# Antibody design against an ATP synthase delta/epsilon subunit

The target is the ATP synthase F1 complex delta/epsilon subunit N-terminal domain-containing protein from the Patescibacteria group.

Target sequence: MELQLTIRSREGVLFTDTVQSLTAKNSSGTFDILPEHENFITLVDESVAVTTSAGQRITIPISNALLKVSRNQVSIYLGIRK

Starting antibody Fv, with each chain numbered sequentially: VH: QVQLVQSGAEVKKPGSSVKVSCKASGGSSNFRFISWVRQAPGQGLEWMGWIYRYEGKTNYAQKFQGRVIITADESSNTAYMELNSLKSEDTAVYYCAKFHLLFWDLDGGPAKFYIDIWGQGTMVTVSS VL: DIVLTQTPLSLPVSLGDQASISCRSSQSLLHSDGDNLLHWYLQKPGQSPKLLIYKASNRYSGVPDRFSGSGSGTDFTLKISRVEAEDLGVYFCSQSIQAPPMTFGAGTKLELK

In silico complex, binder last:
Amino acid sequence: MELQLTIRSREGVLFTDTVQSLTAKNSSGTFDILPEHENFITLVDESVAVTTSAGQRITIPISNALLKVSRNQVSIYLGIRK
Amino acid sequence: QVQLVQSGAEVKKPGSSVKVSCKASGGSSNFRFISWVRQAPGQGLEWMGWIYRYEGKTNYAQKFQGRVIITADESSNTAYMELNSLKSEDTAVYYCAKFHLLFWDLDGGPAKFYIDIWGQGTMVTVSS
Amino acid sequence: DIVLTQTPLSLPVSLGDQASISCRSSQSLLHSDGDNLLHWYLQKPGQSPKLLIYKASNRYSGVPDRFSGSGSGTDFTLKISRVEAEDLGVYFCSQSIQAPPMTFGAGTKLELK
């Protein structure tokens, strides 16, 4: 049971991996996504932190991105201009 | 428990090519960030390049630009380093090595990391 | 490129001695978050390098507590409180703050007198 993470911009895929969990921050605070999470869309900022299949924690700096969760797929879309 | 297992020793003639394999086993299945480092007899360690991201993007040391090709096969968890136009000074032990990543920069790739696991090494001898 | 200078290049010891190895960097290895991206490796005879210390002072899993790392910025030290036979080999420092390219010190050979 793992999540498939894809981070992309308008120009293509920037990061993709299979992860055990993801931690992100939206306007309501820090939250975790585990496998079998409900469908969910939110704006995220600062960074996302992932725990890889090997248990390694990786921090990925981001700003002003859209995060979508659907059926163990986590998609992060960059390039939201403001 | 992660292990990097490399292909066996090779003896090559000048002007030929060598392709060394590095298979990850014994742990997490997806080793997309692999570095290659060589060590000539009695010498220090010399970084050659690395491969990262699913798209197979590579970075090579300037010294090896145009002679080295680093590739990966995600389905077999295997990385390859091919060195072309071999010279006697290319005689060395070639290591693959795995990065432990702490920060990934979406523009530049690995931003904060260290090598934690090395393969056993592959001796490549180039003699005429 | 960042140059790492190790001293001494050869360090003869008796078993049970304290050993101290220096690594000096041509540029600061201090990351903006306070981490020093300087790492220590041991290469025993006939073996591949193995990680001992990461981020200047953190012992890697399974490394005995007789190994300690210290320093910040440009000056770093690896200490072994009581040398054992299994500690003999070549010690390398490495930096990852300005990569590519990763660079390595020339090595310090720890050997019996």
């Amino acid at each position: 049971m793992e999540l498939q993470l894809t981070i992309r911009s308008r120009e293509g895929v920037l990061f993709t991996d299979t992860v055990q969990s993801l931690t992100a921050k939206n306007s309501s605070g820090t939250f975790d996504i585990l496998p079998e999470h409900e469908n969910f869309i939110t704006l995220v900022d600062e960074s996302v932190a992932v725990t890889t299949s090997a248990g390694q924690r990786i921090t990925i700096p981001i700003s002003n991105a859209l995060l979508k969760v659907s059926r163990n797929q986590v998609s992060i879309y960059l390039g939201i201009r403001k | 428990q992660v292990q990097l297992v490399q292909s066996g020793a090779e003896v090559k003639k000048p002007g030929s090519s060598v392709k060394v394999s590095c298979k990850a086993s014994g742990g997490s299945s997806n080793f997309r960030f692999i570095s290659w480092v060589r060590q000539a007899p009695g010498q220090g360690l010399e970084w050659m390049g690395w491969i990262y991201r699913y798209e197979g993007k590579t970075n090579y040391a300037q010294k090896f630009q145009g002679r080295v090709i680093i590739t990966a096969d995600e389905s077999s968890n295997t990385a390859y380093m091919e060195l072309n136009s071999l010279k006697s000074e290319d005689t060395a032990v070639y290591y693959c090595a795995k990065f432990h990543l702490l920060f990934w920069d979406l523009d530049g790739g690995p931003a904060k990391f260290y090598i934690d696991i090395w393969g056993q090494g592959t001796m490549v001898t180039v003699s005429s | 490129d960042i140059v790492l200078t190790q001293t001494p290049l050869s360090l003869p010891v008796s078993l049970g001695d304290q050993a101290s190895i220096s690594c000096r960097s041509s540029q600061s290895l201090l990351h903006s978050d306070g981490d020093n991206l300087l790492h220590w490796y041991l290469q025993k005879p006939g073996q591949s390098p193995k990680l001992l210390i990461y981020k200047a002072s953190n012992r890697y899993s399974g490394v005995p507590d007789r190994f300690s790392g210290s320093g910040s910025g440009t000056d770093f030290t690896l200490k072994i409180s009581r040398v054992e036979a299994e500690d003999l080999g070549v010690y390398f420092c490495s930096q990852s703050i300005q990569a590519p390219p990763m660079t390595f010190g020339a090595g310090t050979k720890l050997e019996l007198k």

Every structure and binding outcome here is a computed prediction, not a measurement.

## Heavy-chain CDR-H3 and neighbouring loops

Problem: Would ordering heavy-chain Y54R/L101K give a better binder than the starting design?

Solution: No, a worse one is predicted, so the start remains the incumbent, the best design so far. The changes put positive charges in CDR-H2 and CDR-H3. Neither design has a reliable placement on the target, so contacts cannot explain the loss.

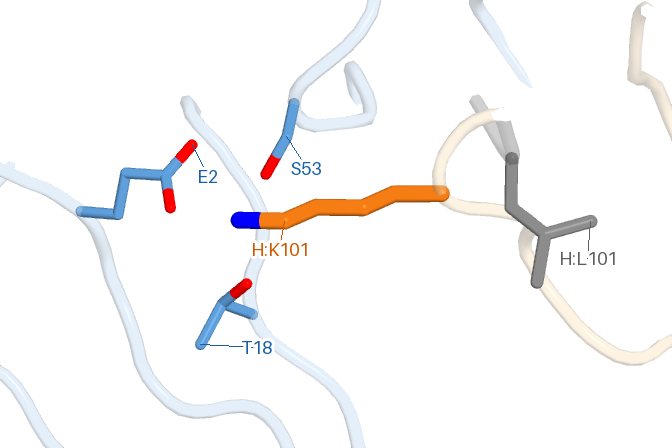
Heavy-chain L101K near target Glu2, Thr18 and Ser53, with the old binder laid onto the new pose, the old side chain gray, the new one orange and target residues blue. Throughout, dashed lines are the polar contacts of just the one model drawn; a bond that most other predictions lack is treated as absent in the text.

Problem: Following heavy-chain L106Y, how does the binder compare with the incumbent?

Solution: It is predicted to bind worse. A larger, more polar aromatic replaces a CDR-H3 leucine, and the pose remains uncertain. With nothing else changed, this position appears to prefer leucine to tyrosine.

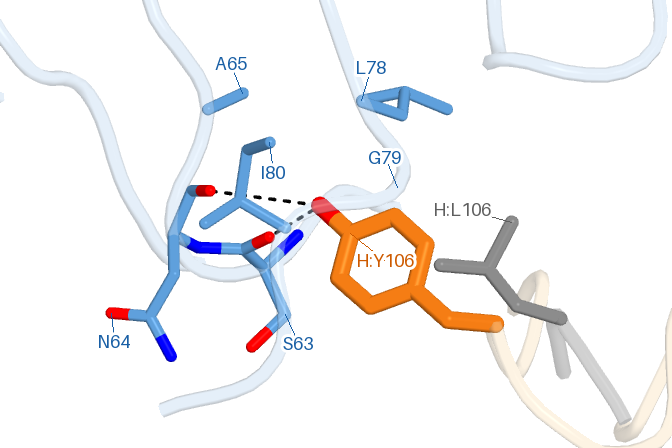
Heavy-chain L106Y near target Ser63, Leu78 and Ile80, with the old binder laid onto the new pose.

Problem: Is heavy-chain F103Y/L106F bad news for binding?

Solution: Yes, the prediction is bad news. CDR-H3 gains a hydroxyl at position 103 and a ring at 106 without settling on the target. Either change could be responsible.

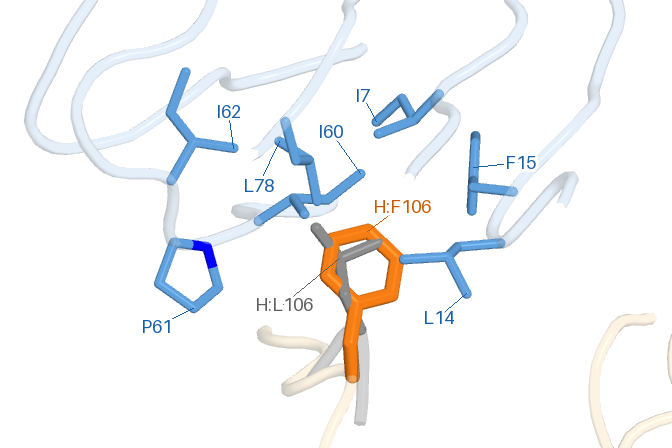
Heavy-chain L106F with target Ile7, Leu14, Ile60 and Leu78.

Problem: Is the heavy-chain H100R/L106E variant an improvement over the incumbent?

Solution: No, it is a predicted step backward. Opposite charges enter CDR-H3, one replacing a hydrophobic side chain, and no dependable pose emerges to show what either does.

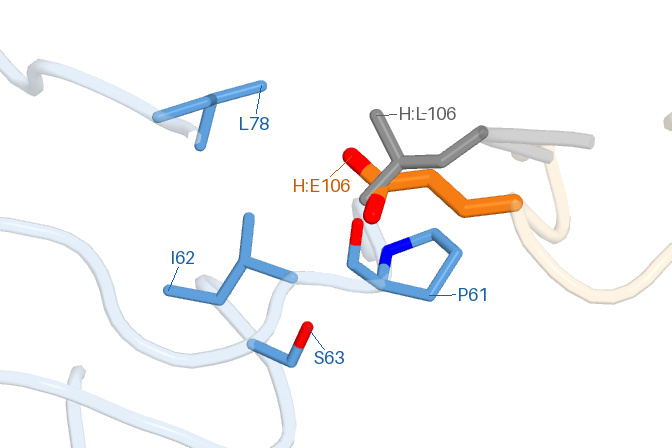
Heavy-chain L106E near target Pro61, Ile62 and Leu78, with the old binder laid onto the new pose.

Problem: Would heavy-chain S28T/L106A make a stronger or a weaker candidate?

Solution: Weaker, by prediction. CDR-H1 gains a methyl group while heavy-chain Leu106 loses most of its side chain. The binding mode is still unresolved.

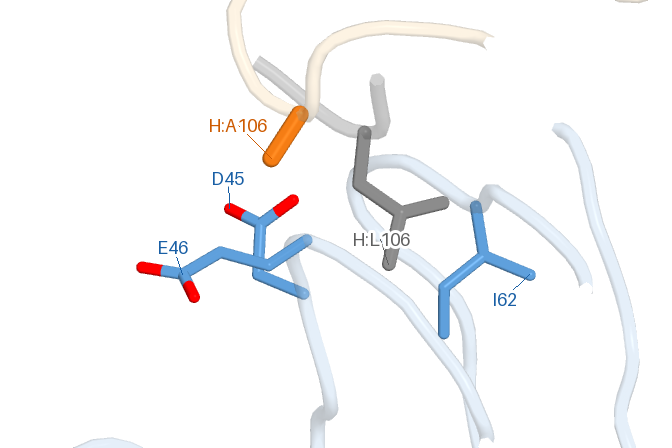
Heavy-chain L106A near target Asp45, Glu46 and Ile62, with the old binder laid onto the new pose.

Problem: Would ordering heavy-chain L101Q/L106I give a better binder than the incumbent?

Solution: No, a worse binder is expected. One CDR-H3 leucine becomes polar, while the other only shifts its branch point. Glutamine is the greater chemical departure, but no trustworthy contacts tie the loss to it.

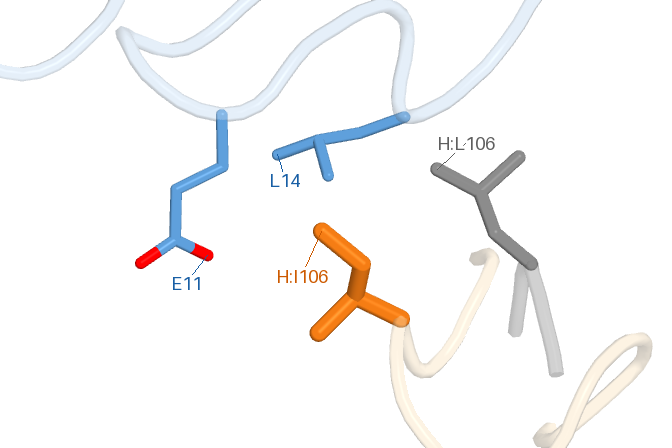
Heavy-chain L106I near target Glu11 and Leu14, with the old binder laid onto the new pose.

Problem: Following heavy-chain D107Y, how does the binder compare with the incumbent?

Solution: It is predicted to bind better and becomes the incumbent. The antibody now has a credible pose, with heavy-chain Tyr107 of CDR-H3 resting against Leu14 in a target strand. An aromatic ring probably suits this nonpolar surface better than aspartate, whose charge is costly to remove from water.

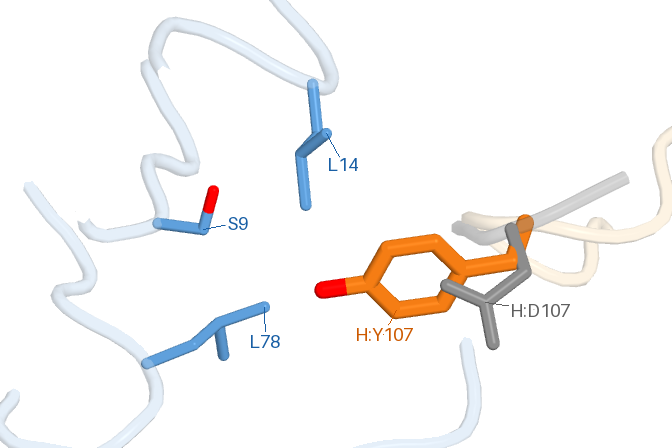
Heavy-chain D107Y with target Ser9, Leu14 and Leu78.

## CDR-H3 along the target's strands

Problem: Is heavy-chain L101R bad news for binding?

Solution: Yes, predicted binding is far worse. In the incumbent, heavy-chain Leu101 lies against target Ile58 and hydrogen-bonds through its backbone to target Gln56. With arginine, the pose becomes unreliable. A compact hydrophobe seems to suit this spot, consistent with the earlier lysine and glutamine variants.

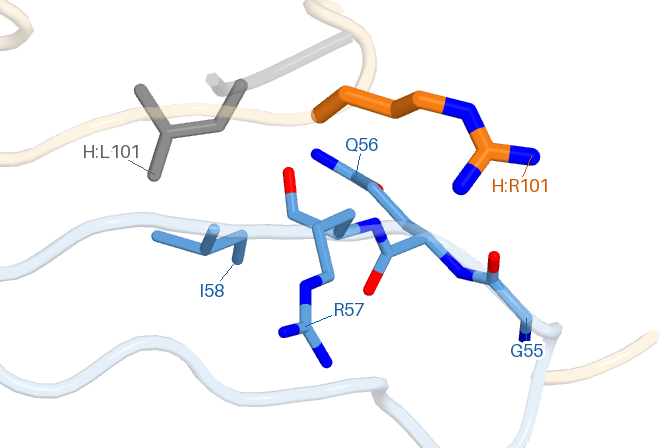
Heavy-chain L101R laid onto the earlier pose, near target Gln56, Arg57 and Ile58.

Problem: Is the heavy-chain N30L/L106Y variant an improvement over the incumbent?

Solution: No, it is a large predicted step backward, with no dependable pose. Heavy-chain Asn30 in CDR-H1 has no lasting contact to lose, whereas heavy-chain Leu106 nestles among target Ile7, Leu14 and Ile60. Tyrosine may fit this aliphatic patch poorly, as its earlier loss suggests, though the other change could contribute.

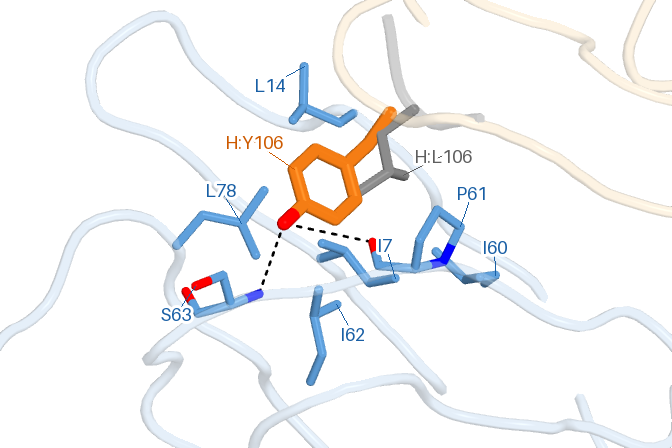
Heavy-chain L106Y with target Ile7, Leu14, Ile60 and Leu78.

Problem: Would heavy-chain L101Y/L106R make a stronger or a weaker candidate?

Solution: Much weaker, the prediction suggests. The variant replaces both the leucine on target Ile58 and the leucine on target Ile7, Leu14 and Ile60, and its placement becomes uncertain. Extra bulk at the first site, charge at the second, or both could spoil the packing.

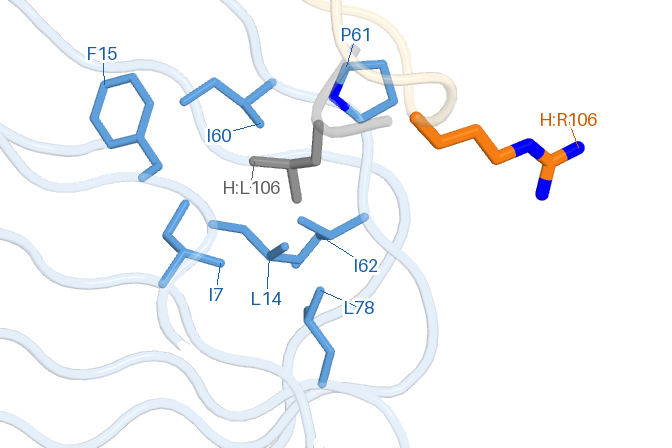
Heavy-chain L106R laid onto the earlier pose, near target Ile7, Leu14 and Ile60.

Problem: Would ordering heavy-chain S29F/W104F give a better binder than the incumbent?

Solution: Yes, a better binder is predicted, and both changes carry forward. Like the tryptophan it replaces, heavy-chain Phe104 sits against target Phe15 and forms a backbone-to-backbone hydrogen bond with target Thr59. Position 29 in CDR-H1 makes no steady contact before or after, and heavy-chain Arg32 loses its packing against target Asp17. The smaller ring appears sufficient, but these contacts do not explain the gain.

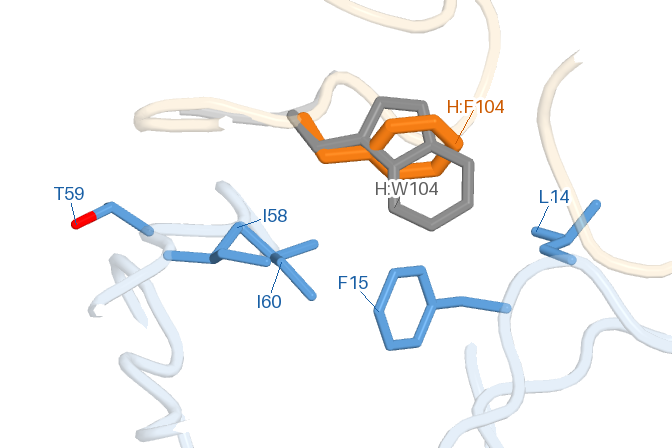
Heavy-chain W104F with target Phe15, Ile58, Thr59 and Ile60.

Problem: Following heavy-chain Y54V/L101T/F103I, how does the binder compare with the incumbent?

Solution: It is predicted to bind far worse. In the incumbent's heavy chain, Tyr54 grazes target Val13 and Thr16, Leu101 meets target Ile58, and Phe103 leans on target Thr59. All become smaller, beta-branched residues, and no clear pose survives. Shorter side chains may fail to reach these partners, although no single change can be blamed.

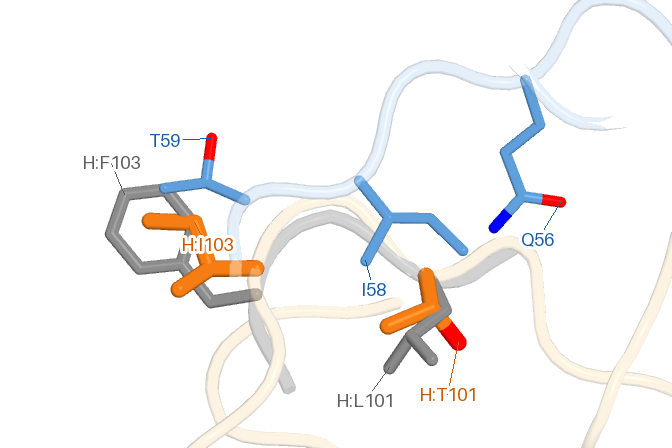
Heavy-chain L101T/F103I laid onto the earlier pose, near target Gln56, Ile58 and Thr59.

## Around CDR-H1 and CDR-H2

Problem: Is heavy-chain N30S/E55N/K57R bad news for binding?

Solution: No, the prediction is good news, and this variant becomes the incumbent. In CDR-H2, heavy-chain Glu55 only brushes target Val13, whereas the new asparagine hydrogen-bonds to that residue's backbone. Heavy-chain position 30 shifts its faint contact from target Asp17 to Ala54, and heavy-chain position 57 still has no steady partner.

Elsewhere, heavy-chain Tyr52 gains packing against target Phe15 and a hydrogen bond to the backbone of target Thr16, while heavy-chain Tyr107 reaches target Leu78. An amide can donate a hydrogen bond where a carboxylate cannot, which may help, but the gain belongs to the changes as a set.

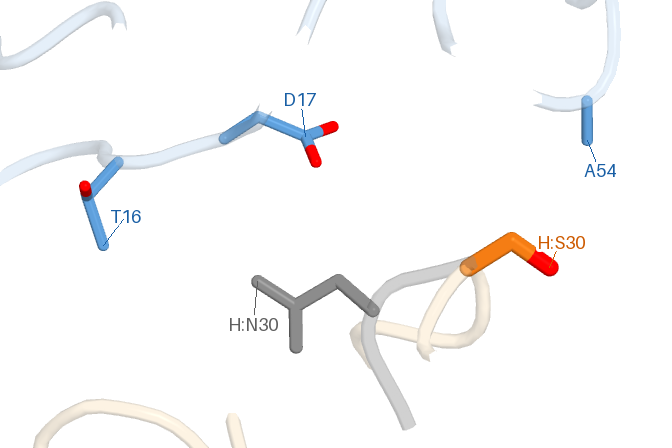
Heavy-chain N30S with target Thr16, Asp17 and Ala54.

Problem: Is the heavy-chain R32S/H100G/F104L variant an improvement over the incumbent?

Solution: No, predicted binding falls sharply. In the incumbent's heavy chain, Arg32 now lies against target Asp17 and forms a salt bridge with it, His100 meets target Gln56, and Phe104 meets target Phe15. The variant removes the charge and both rings, leaving no reliable pose. Lost packing and the added flexibility of glycine are plausible causes that cannot be separated here.

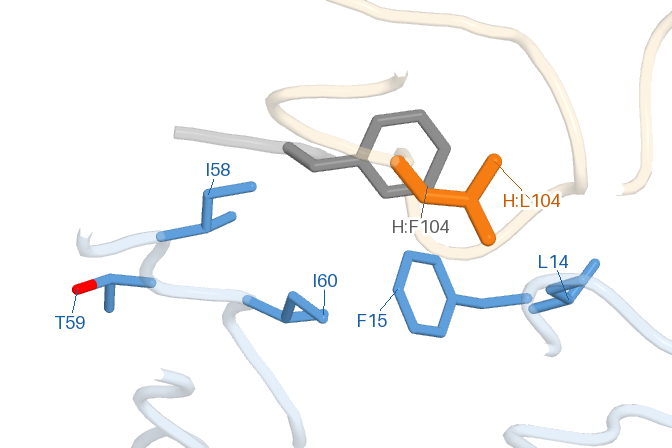
Heavy-chain F104L with target Phe15, Ile58, Thr59 and Ile60.

Problem: Would heavy-chain F31N with light-chain H31F make a stronger or a weaker candidate?

Solution: Stronger, as modelled, so both changes stay. Heavy-chain Asn31 lightly touches target Gln56, where phenylalanine has no regular contact. Light-chain position 31, in CDR-L1, has no steady partner in either form. Heavy-chain Tyr54 gains packing against target Val13, and heavy-chain Phe103 against target Pro61, so the benefit may be indirect. The salt bridge between heavy-chain Arg32 and target Asp17 disappears, suggesting that it is dispensable.

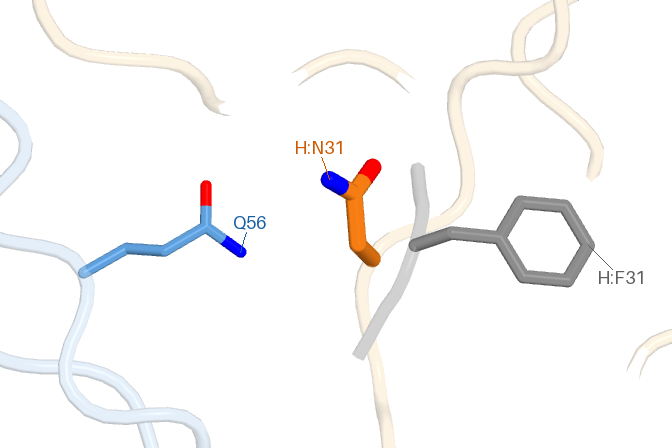
Heavy-chain F31N with target Gln56.

## The middle and C-terminal side of CDR-H3

Problem: Would ordering heavy-chain A111V/I115L give a better binder than the incumbent?

Solution: Yes, a better binder is expected, and it becomes the incumbent. Neither CDR-H3 position engages the target consistently before or after, so contacts offer no explanation. These modest hydrophobic changes might support the loop's shape.

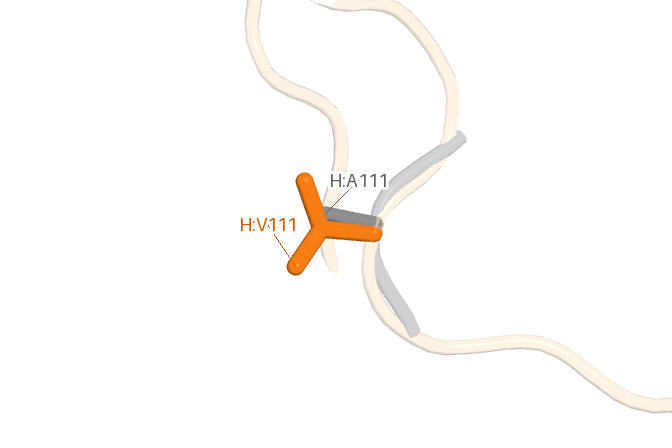
Heavy-chain A111V, with no target residue close enough to draw.

Problem: Following heavy-chain G109N, how does the binder compare with the incumbent?

Solution: Its computed binding is far worse. Heavy-chain Gly109 holds no steady contact with the target, yet replacing it leaves the pose in doubt. Glycine permits tight turns and unusual backbone angles, which CDR-H3 may need to present its contacting residues.

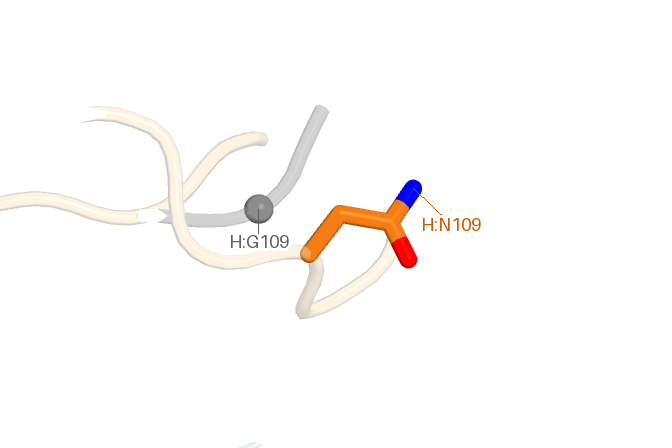
Heavy-chain G109N, with no target residue close enough to draw.

Problem: Is heavy-chain L106I with light-chain Y60F bad news for binding?

Solution: No, the prediction is neither good nor bad, and the incumbent stays. Heavy-chain Ile106 covers target Ile7, Leu14, Ile60 and Leu78, just as leucine now does. Light-chain position 60, in CDR-L2, lacks a lasting contact either way. Heavy-chain Phe104 gains packing against target Ile60, while heavy-chain Ser30 loses it against target Thr52. The patch seems to accept either isomer, hinting that glutamine is the liability in heavy-chain L101Q/L106I, although the backgrounds differ.

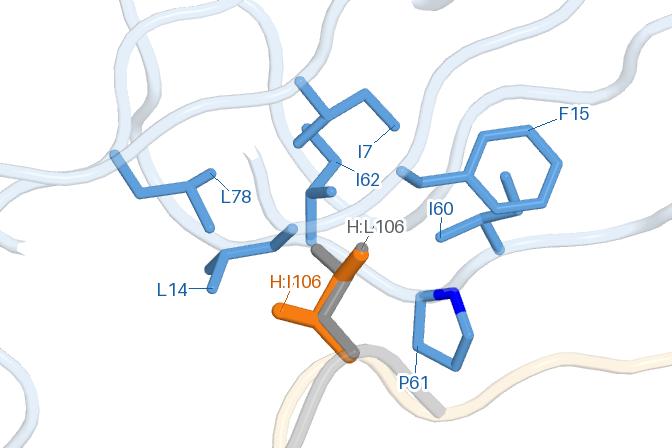
Heavy-chain L106I with target Ile7, Leu14, Ile60 and Leu78.

## The whole interface

The best design carries heavy-chain S29F/N30S/F31N/E55N/K57R/W104F/D107Y/A111V/I115L and light-chain H31F. It has a confidently modelled interface and is predicted to bind far better than the start.

Final sequence: VH: QVQLVQSGAEVKKPGSSVKVSCKASGGSFSNRFISWVRQAPGQGLEWMGWIYRYNGRTNYAQKFQGRVIITADESSNTAYMELNSLKSEDTAVYYCAKFHLLFFDLYGGPVKFYLDIWGQGTMVTVSS VL: DIVLTQTPLSLPVSLGDQASISCRSSQSLLFSDGDNLLHWYLQKPGQSPKLLIYKASNRYSGVPDRFSGSGSGTDFTLKISRVEAEDLGVYFCSQSIQAPPMTFGAGTKLELK

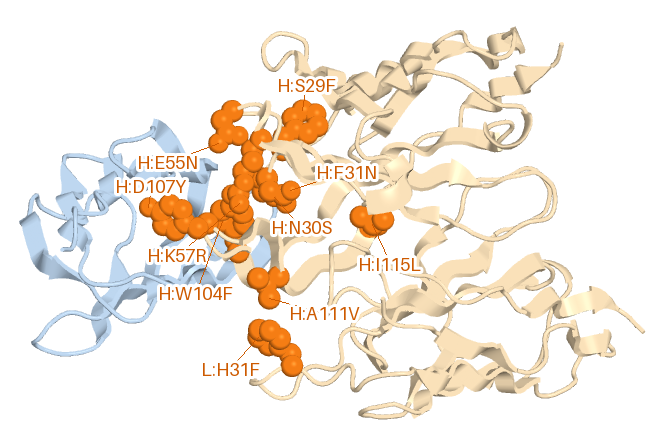
The final complex, with the target pale blue, the binder pale orange and side chains that differ from the start as orange spheres.

The predictions favor a hydrophobic CDR-H3 laid along the target's strands. On the heavy chain, this means leucine at 101 against target Ile58, phenylalanine at 103 against target Thr59 and Pro61, and an aromatic ring at 104 against target Phe15. Leucine or isoleucine at heavy-chain 106 covers target Ile7, Leu14, Ile60 and Leu78. Beside it, heavy-chain Tyr107 meets target Leu14 and Leu78, and is the only improvement traced to a single change. The backbones of heavy-chain Leu102 and Phe104 pair with that of target Thr59.

Around this core, the predictions favor small polar side chains and tyrosines. Heavy-chain Ser30 and Asn31 hydrogen-bond to target Gln56, against which heavy-chain His100 rests. Heavy-chain Arg32 and Tyr52 bond to the target backbone at Thr16, and heavy-chain Asn55 does so at Val13, while heavy-chain Tyr54 lies against both target residues. These preferences are less certain, since none is tested alone.

The predictions argue against placing charge at heavy-chain 101, 106 or 107, putting a ring at heavy-chain 106, or trimming several contacting side chains together. They also favor keeping heavy-chain Gly109, even though it has no steady contact with the target.